Mutating a nanobody against a Fusobacteriaceae flavodoxin family protein

The target is a flavodoxin family protein from Fusobacteriaceae: MTDRTLVVYSSLTGNTKAVAEKIFDIIEGDKEIVSINNIKNVDTDNFQKIIIGFWVDKGTADKRTKDFIKTLSNKKIAFLGTLGADPESQHGNDVRERVSKLCSEKNTLLGGFLCRGKIDPKLVEKMGKFPFKLVHPLTPERLARIEAAKSHPNEKDFLEAQEYFKNIL

The starting nanobody, numbered sequentially rather than by an antibody scheme: QVQLQESGGGLVQAGGSLRLSCAASGSTFSLFRMGWYRQAPGKLRELVAAIFSSGSIEYADSVKGRFTISRDNAKNTVYLQMNSLKAEDTAVYYCNAIVVRGRDLLPYWGQGTQVTVSS

Co-folded model of the target and the binder:
Amino acid sequence: MTDRTLVVYSSLTGNTKAVAEKIFDIIEGDKEIVSINNIKNVDTDNFQKIIIGFWVDKGTADKRTKDFIKTLSNKKIAFLGTLGADPESQHGNDVRERVSKLCSEKNTLLGGFLCRGKIDPKLVEKMGKFPFKLVHPLTPERLARIEAAKSHPNEKDFLEAQEYFKNIL
Amino acid sequence: QVQLQESGGGLVQAGGSLRLSCAASGSTFSLFRMGWYRQAPGKLRELVAAIFSSGSIEYADSVKGRFTISRDNAKNTVYLQMNSLKAEDTAVYYCNAIVVRGRDLLPYWGQGTQVTVSS
């Protein structure tokens, strides 16, 4: 029996969608890609492998993604996450552990990949206004992070994501 | 690149104990998670226990209180102490390691070791 692969992505500003589509291109065999907004139109029982794309919210996968993972059992799961911070930082490691635990609870974890993505310009604008300015000030360090993320995801990110998923799928 | 060597499986009477070990070796790597999955005939592979480099531990509900996972960081080795074994614990037990390399989580699997619990 040949494993069928489903790619499900949750994307706020398009970062996760872009990387998920690049990953989809290199998957061999029977495959399907769907936005999490349309997941109820897909019978997940028909798929043995699921690649789950999410954006990082509050140090973990976004809520829709977390809720979706909890509905799955007996699948082989790999994840793709996008975040504004450095994927190799401690924040990235915390995200990896939290999402790995969710995926491992009722499923087999194949692996995961984190990718930097540009921070929503509308959110950056909001962070500079009251009351967010008082609670979450735009320090020089935070502004540098936003600037470093602006060029992501880029062609190098796409190629590295593709190479990673070719290796583990 | 990373090799996993399992030991400690075998035949044991119900109520007995076994200790599995799994040593990771190879080129330089950063361990993220090590642990054990098992697969009984006709069933899907399921998590038994895992330990993260952070020290966080996961157990399947079916083994809580009976199995204990531990590690020896100097040897890159994880141990599974299995007490109060039941016939339903009969399975092939697979060591699994996940290493972090850059932004990649890379999985490695052992060849499996048979655990058989007789009544």
């Amino acid at each position: 029996m040949t494993d069928r692969t489903l790619v499900v992505y949750s994307s706020l500003t398009g970062n996760t969608k872009a990387v998920a589509e690049k990953i989809f291109d290199i998957i061999e065999g029977d495959k399907e890609i769907v936005s999490i907004n349309n997941i109820k139109n897909v019978d997940t029982d028909n798929f043995q492998k699921i690649i789950i794309g999410f954006w990082v919210d509050k140090g973990t996968a976004d809520k829709r993604t977390k809720d979706f993972i909890k509905t799955l059992s007996n699948k082989k799961i790999a994840f793709l996450g996008t975040l504004g911070a450095d994927p190799e930082s401690q924040h990235g490691n915390d995200v990896r552990e939290r999402v790995s635990k969710l995926c491992s609870e009722k499923n087999t974890l194949l692996g995961g990949f984190l990718c930097r993505g540009k921070i929503d310009p509308k959110l950056v604008e909001k962070m500079g206004k009251f009351p967010f300015k008082l609670v979450h000030p735009l320090t020089p360090e935070r502004l540098a992070r936003i600037e470093a993320a602006k060029s992501h995801p880029n062609e190098k990110d796409f190629l590295e994501a593709q190479e990673y998923f070719k290796n583990i799928l | 690149q990373v090799q996993l060597q399992e030991s400690g499986g075998g035949l044991v009477q119900a109520g007995g104990s076994l200790r599995l070990s799994c040593a990771a070796s190879g080129s330089t790597f950063s361990l993220f998670r090590m642990g054990w999955y098992r697969q009984a005939p006709g069933k899907l592979r399921e998590l038994v226990a895992a330990i993260f480099s952070s020290g966080s531990i996961e157990y399947a509900d079916s083994v809580k209180g009976r199995f204990t996972i531990s590690r020896d960081n100097a040897k890159n080795t994880v141990y599974l102490q299995m007490n109060s074994l039941k016939a339903e614990d009969t399975a092939v037990y697979y060591c699994n390691a996940i290493v972090v390399r850059g932004r990649d989580l890379l999985p490695y699997w052992g060849q499996g070791t048979q655990v058989t619990v007789s009544s």

Every structure here is a computer model, and every effect on binding is predicted from such models rather than measured.

1. The first mutant is p.Gly102Pro in CDR3, where the glycine makes a backbone hydrogen bond to target Arg96. Once this mutation is in the sequence, predicted affinity is far lower. The mutant has no reliable modelled pose, so its contacts cannot explain the result, though proline may force a backbone shape that suits the loop poorly. The starting design remains the parent, the best design so far.

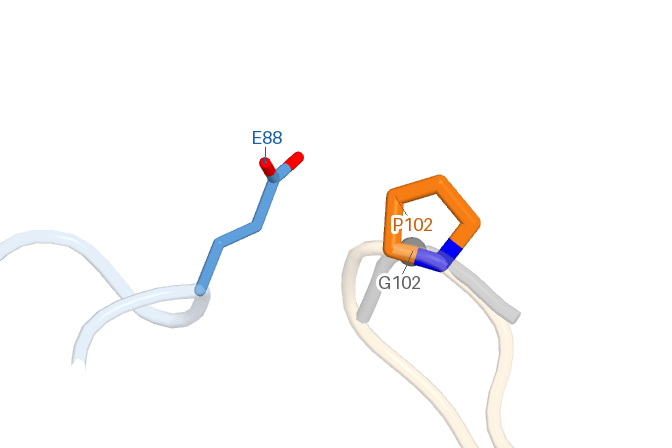
The p.Gly102Pro site with target Glu88, showing the old residue in gray, the new one in orange and the target's in blue. Each close-up shows one of several predicted models, with close polar atoms joined by dashes; the discussion ignores those that don't recur across predictions.

2. In CDR2, p.Ser56Leu replaces a serine that hydrogen bonds to target Lys101. Relative to the parent, it makes the modelled interaction much weaker and is dropped. The leucine lies against target Glu97 and Lys101, while binder Trp109 loses contact with target Thr108. A greasy side chain is probably a poor substitute for a hydroxyl beside these charged residues.

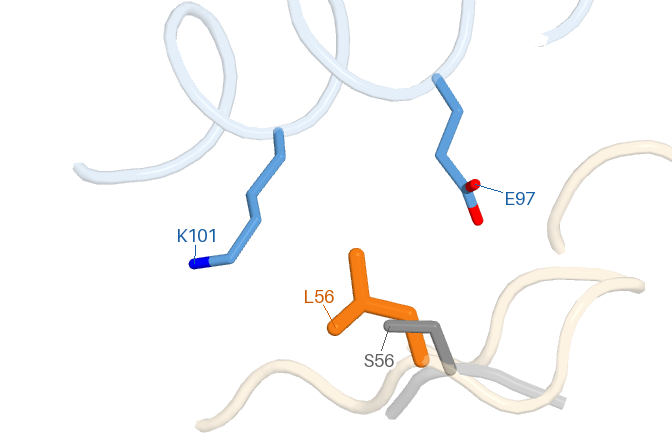
The p.Ser56Leu site with target Glu97 and Lys101.

3. The CDR1 mutation p.Arg33Leu removes an arginine that hydrogen bonds to target Ser104. It is predicted to be highly detrimental to binding, so the arginine stays. No trustworthy placement on the target emerges for this mutant. One plausible cause is that leucine has neither the reach nor the hydrogen bond donors of arginine.

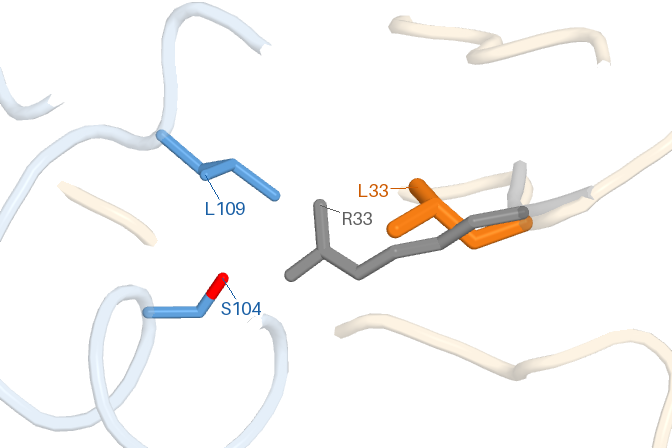
The p.Arg33Leu site with target Ser104 and Leu109.

4. With p.Leu105Asp, the change falls on a CDR3 leucine nestled against target Phe79, Arg96, Gly111 and Gly112, with backbone hydrogen bonds to Gly112 and Tyr164. The change seems to hurt predicted binding badly and is discarded. The model finds no dependable pose, but the likely problem is the cost of burying a carboxylate in a largely nonpolar spot.

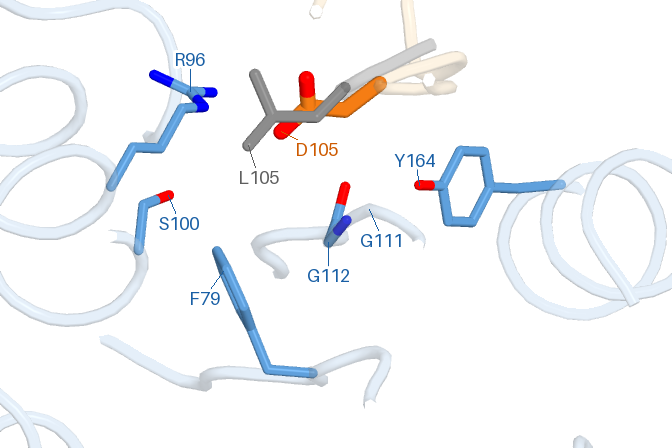
The p.Leu105Asp mutant laid onto the parent's pose, with target Phe79, Arg96, Gly111, Gly112 and Tyr164.

5. Next, p.Gly102Asp puts an acid in place of the glycine with the backbone hydrogen bond to target Arg96. With this mutant, binding is expected to decrease sharply, and the parent stands. The aspartate sits near target Glu88, and binder Tyr37 loses contact with target Thr108. Repulsion between the carboxylates is a reasonable explanation.

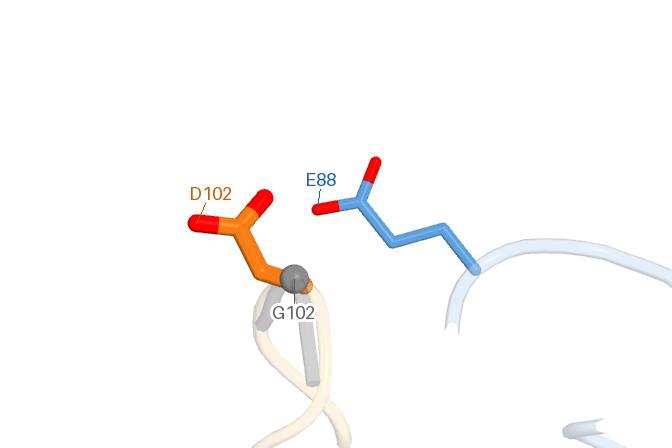
The p.Gly102Asp site with target Glu88.

6. Also in CDR3, p.Val100Arg replaces a valine that only grazes target Arg96. Once the arginine is in the sequence, computed affinity is higher, and this mutant becomes the parent. Binder Arg100 hydrogen bonds to target Asn93 and rests against both Asn93 and Arg96. The extra reach apparently outweighs the cost of bringing a positive charge near Arg96.

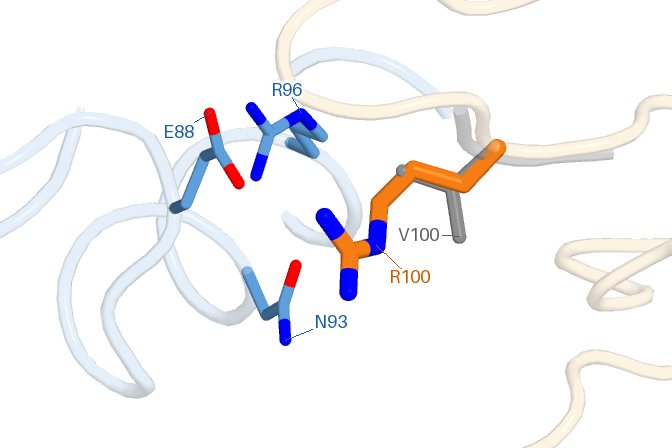
The p.Val100Arg site with target Glu88, Asn93 and Arg96.

7. The mutation p.Arg33Thr puts a small polar residue where arginine hydrogen bonds to target Ser104. Relative to the parent, it makes the predicted interaction much weaker and is not kept. Threonine holds no consistent contact with the target. Since leucine also fares badly here, the position seems to need length and hydrogen bonding together.

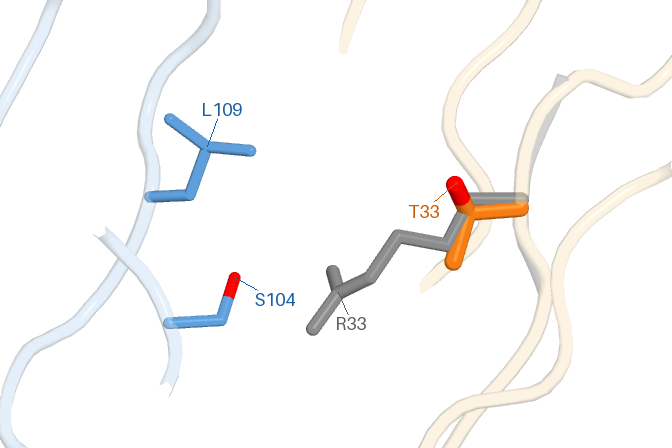
The p.Arg33Thr site with target Ser104 and Leu109.

8. In p.Arg103Trp, the outgoing CDR3 arginine forms salt bridges with target Asp157 and Glu160, lies against Pro87, Phe113 and Leu114, and pairs its backbone with that of Leu114. The mutation is predicted to be strongly detrimental to binding, so the parent is unchanged. Tryptophan contacts target Pro87 and Glu88, with a backbone hydrogen bond to Glu88, but the salt bridges and Leu114 pairing vanish. Binder Ile98 also comes away from target Leu109, and binder Arg100 from target Arg96. A bulky neutral ring probably both leaves the acids unpartnered and displaces the loop.

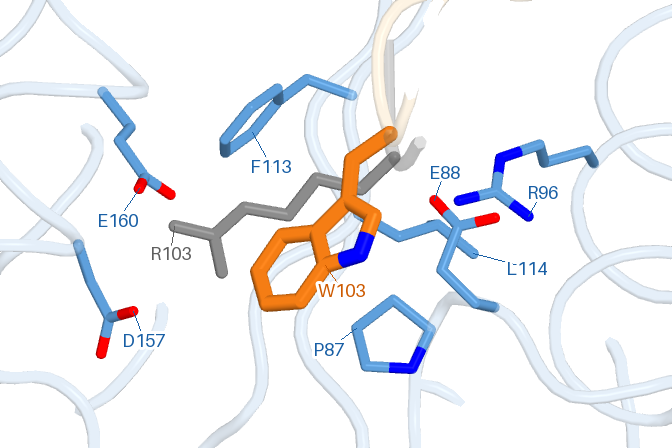
The p.Arg103Trp site with target Pro87, Glu88, Phe113, Leu114, Asp157 and Glu160.

9. The p.Arg100Leu mutant swaps out the arginine that hydrogen bonds to target Asn93 and leans on Asn93 and Arg96. The change seems to do essentially nothing to predicted binding, and Arg100 is retained. Leucine still contacts target Arg96, although binder Arg103 loses its contact and backbone pairing with target Leu114. This suggests that reaching Arg96 better than valine does matters more than charge, or that relief from repulsion offsets the lost bonds.

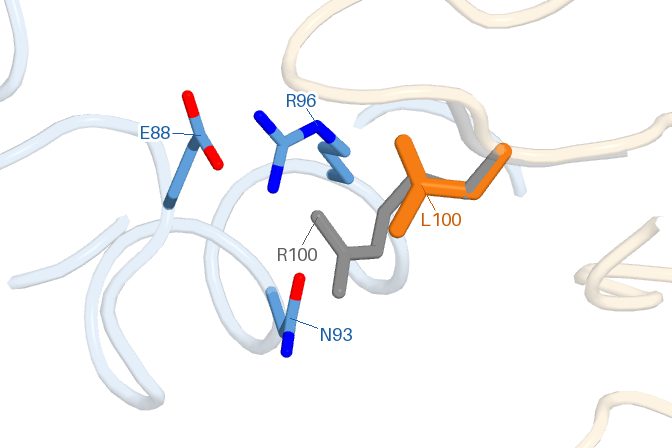
The p.Arg100Leu site with target Glu88, Asn93 and Arg96.

10. The CDR3 mutation p.Asp104Gly removes a side chain lying against target Phe113 and Tyr164. With this mutant, binding is expected to increase, and it becomes the parent. Glycine only brushes target Gly112, Phe113 and Tyr164. Next door, binder Arg103 gains contact with target Glu88 and a backbone hydrogen bond to target Arg96, while giving up its packing against Leu114. Binder Leu105 likewise stops packing against target Gly112. The gain may come from taking a carboxylate off an aromatic surface.

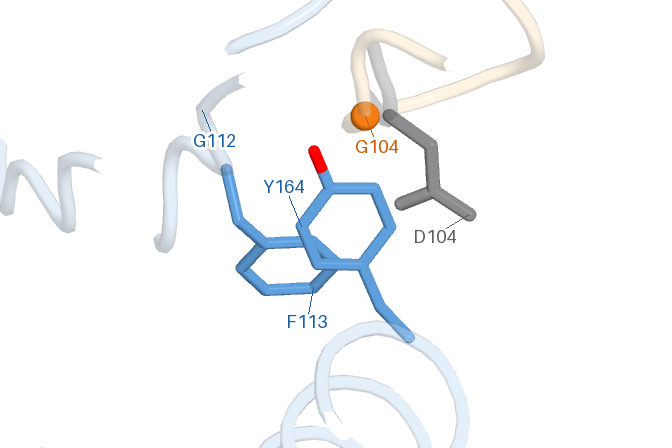
The p.Asp104Gly site with target Gly112, Phe113 and Tyr164.

11. At the same position, p.Gly104Ser adds a small side chain where glycine skims target Gly112, Phe113 and Tyr164. Once serine is in the sequence, predicted affinity is about unchanged, so Gly104 stays. Serine contacts target Tyr164, and binder Arg103 returns to packing against target Leu114, losing its new Glu88 and Arg96 contacts. Those contacts therefore look dispensable, which points to removal of the aspartate as the source of the earlier gain.

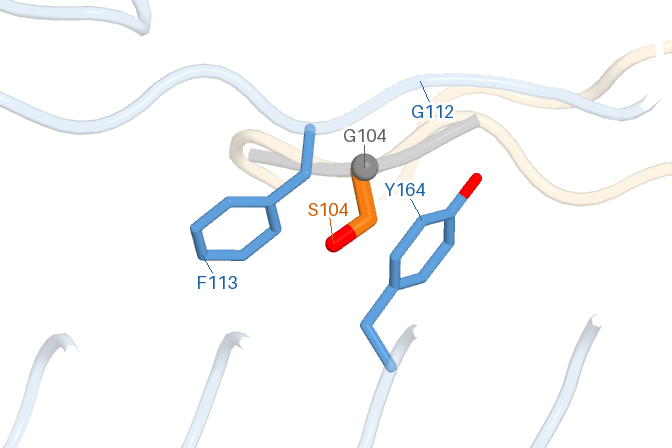
The p.Gly104Ser site with target Gly112, Phe113 and Tyr164.

12. In p.Arg103Lys, the arginine being replaced bridges to target Asp157 and Glu160, contacts Pro87, Glu88 and Phe113, and has backbone hydrogen bonds to Arg96 and Leu114. Relative to the parent, the mutation makes the modelled interaction neither clearly stronger nor weaker, and Arg103 is kept. Lysine reproduces all these contacts. Set beside the tryptophan result, this suggests that a long, flexible, positive side chain is what counts.

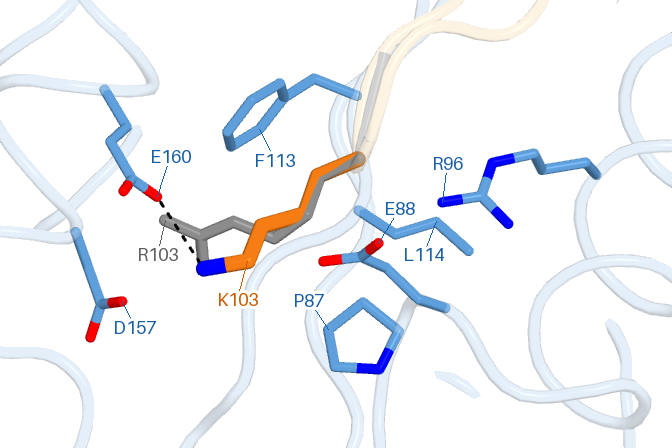
The p.Arg103Lys site with target Pro87, Glu88, Arg96, Phe113, Leu114, Asp157 and Glu160.

13. Back in CDR2, p.Glu58Gln neutralizes a glutamate that rests on target Lys101 and, in this parent, hydrogen bonds to target Ser104. It is predicted to be beneficial for binding and is carried forward. Glutamine stays against Lys101 and hydrogen bonds to its backbone in place of Ser104, while binder Tyr37 gains a hydrogen bond to the backbone of target Leu109. An amide can donate to a backbone carbonyl where a carboxylate cannot, which may explain the preference even beside a lysine.

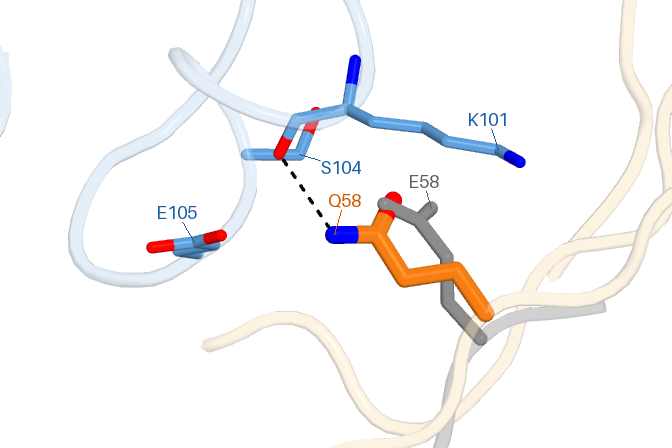
The p.Glu58Gln site with target Lys101, Ser104 and Glu105.

14. The mutation p.Phe52Asp replaces a CDR2 ring that lies across Glu97, Ser100 and Lys101 on a target helix. The change seems to hurt computed binding severely and is not adopted. The aspartate ends up near target Glu97, and binder Ser54 and Ser56 lose their hydrogen bonds to that glutamate, although binder Ser53 gains one. Lost packing and charge repulsion probably both contribute.

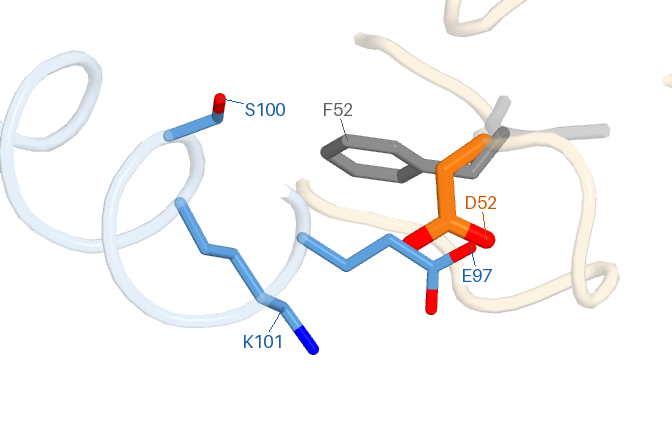
The p.Phe52Asp site with target Glu97, Ser100 and Lys101.

15. With p.Gly102His, the glycine being replaced now makes only glancing contact with target Glu88 and Arg96. Binding of this mutant is expected to stay about level with the parent, which keeps its glycine. Histidine touches the same residues just as lightly. Binder Arg100 gains packing against target Asn93, and binder Arg103 loses it against target Glu88. There is evidently room here, at least in this parent, so proline and aspartate more likely suffer from backbone restriction and charge than from size.

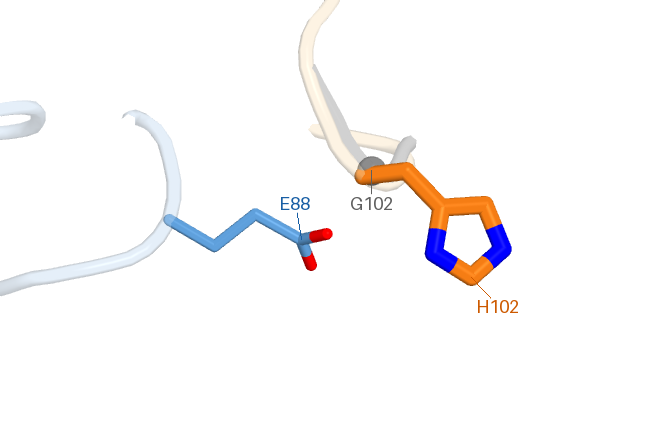
The p.Gly102His site with target Glu88.

The best design overall combines p.Glu58Gln, p.Val100Arg and p.Asp104Gly. It is predicted to bind far better than the starting nanobody, and its interface is modelled with confidence.

Its sequence is: QVQLQESGGGLVQAGGSLRLSCAASGSTFSLFRMGWYRQAPGKLRELVAAIFSSGSIQYADSVKGRFTISRDNAKNTVYLQMNSLKAEDTAVYYCNAIVRRGRGLLPYWGQGTQVTVSS

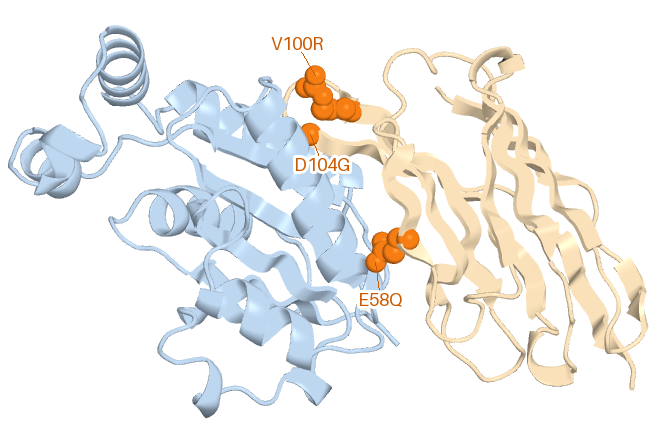
The whole final complex, with the target in pale blue, the binder in pale orange and the side chains that differ from the start as orange spheres.

For this target, the predictions favor a binder anchored through CDR3. Position 103 wants arginine or lysine to reach target Asp157 and Glu160, and position 105 suits a hydrophobic leucine beside target Phe79, with the loop's backbone pairing to the target strand at Gly112 and Leu114. Between them, position 104 does best small and uncharged, as glycine or serine. At position 100, arginine or leucine reaches target Arg96 better than valine.

Along the target helix, the predictions favor binder Arg33 for reaching target Ser104, a phenylalanine ring at position 52, a small hydrogen bonding serine at 56 and a neutral amide at 58. They argue against aspartate at binder positions 52 and 102, near target Glu97 and Glu88 respectively, and at 104 and 105, against the target's aromatic residues. They also disfavor proline at 102, tryptophan at 103, leucine at 56 and shorter, uncharged side chains at 33.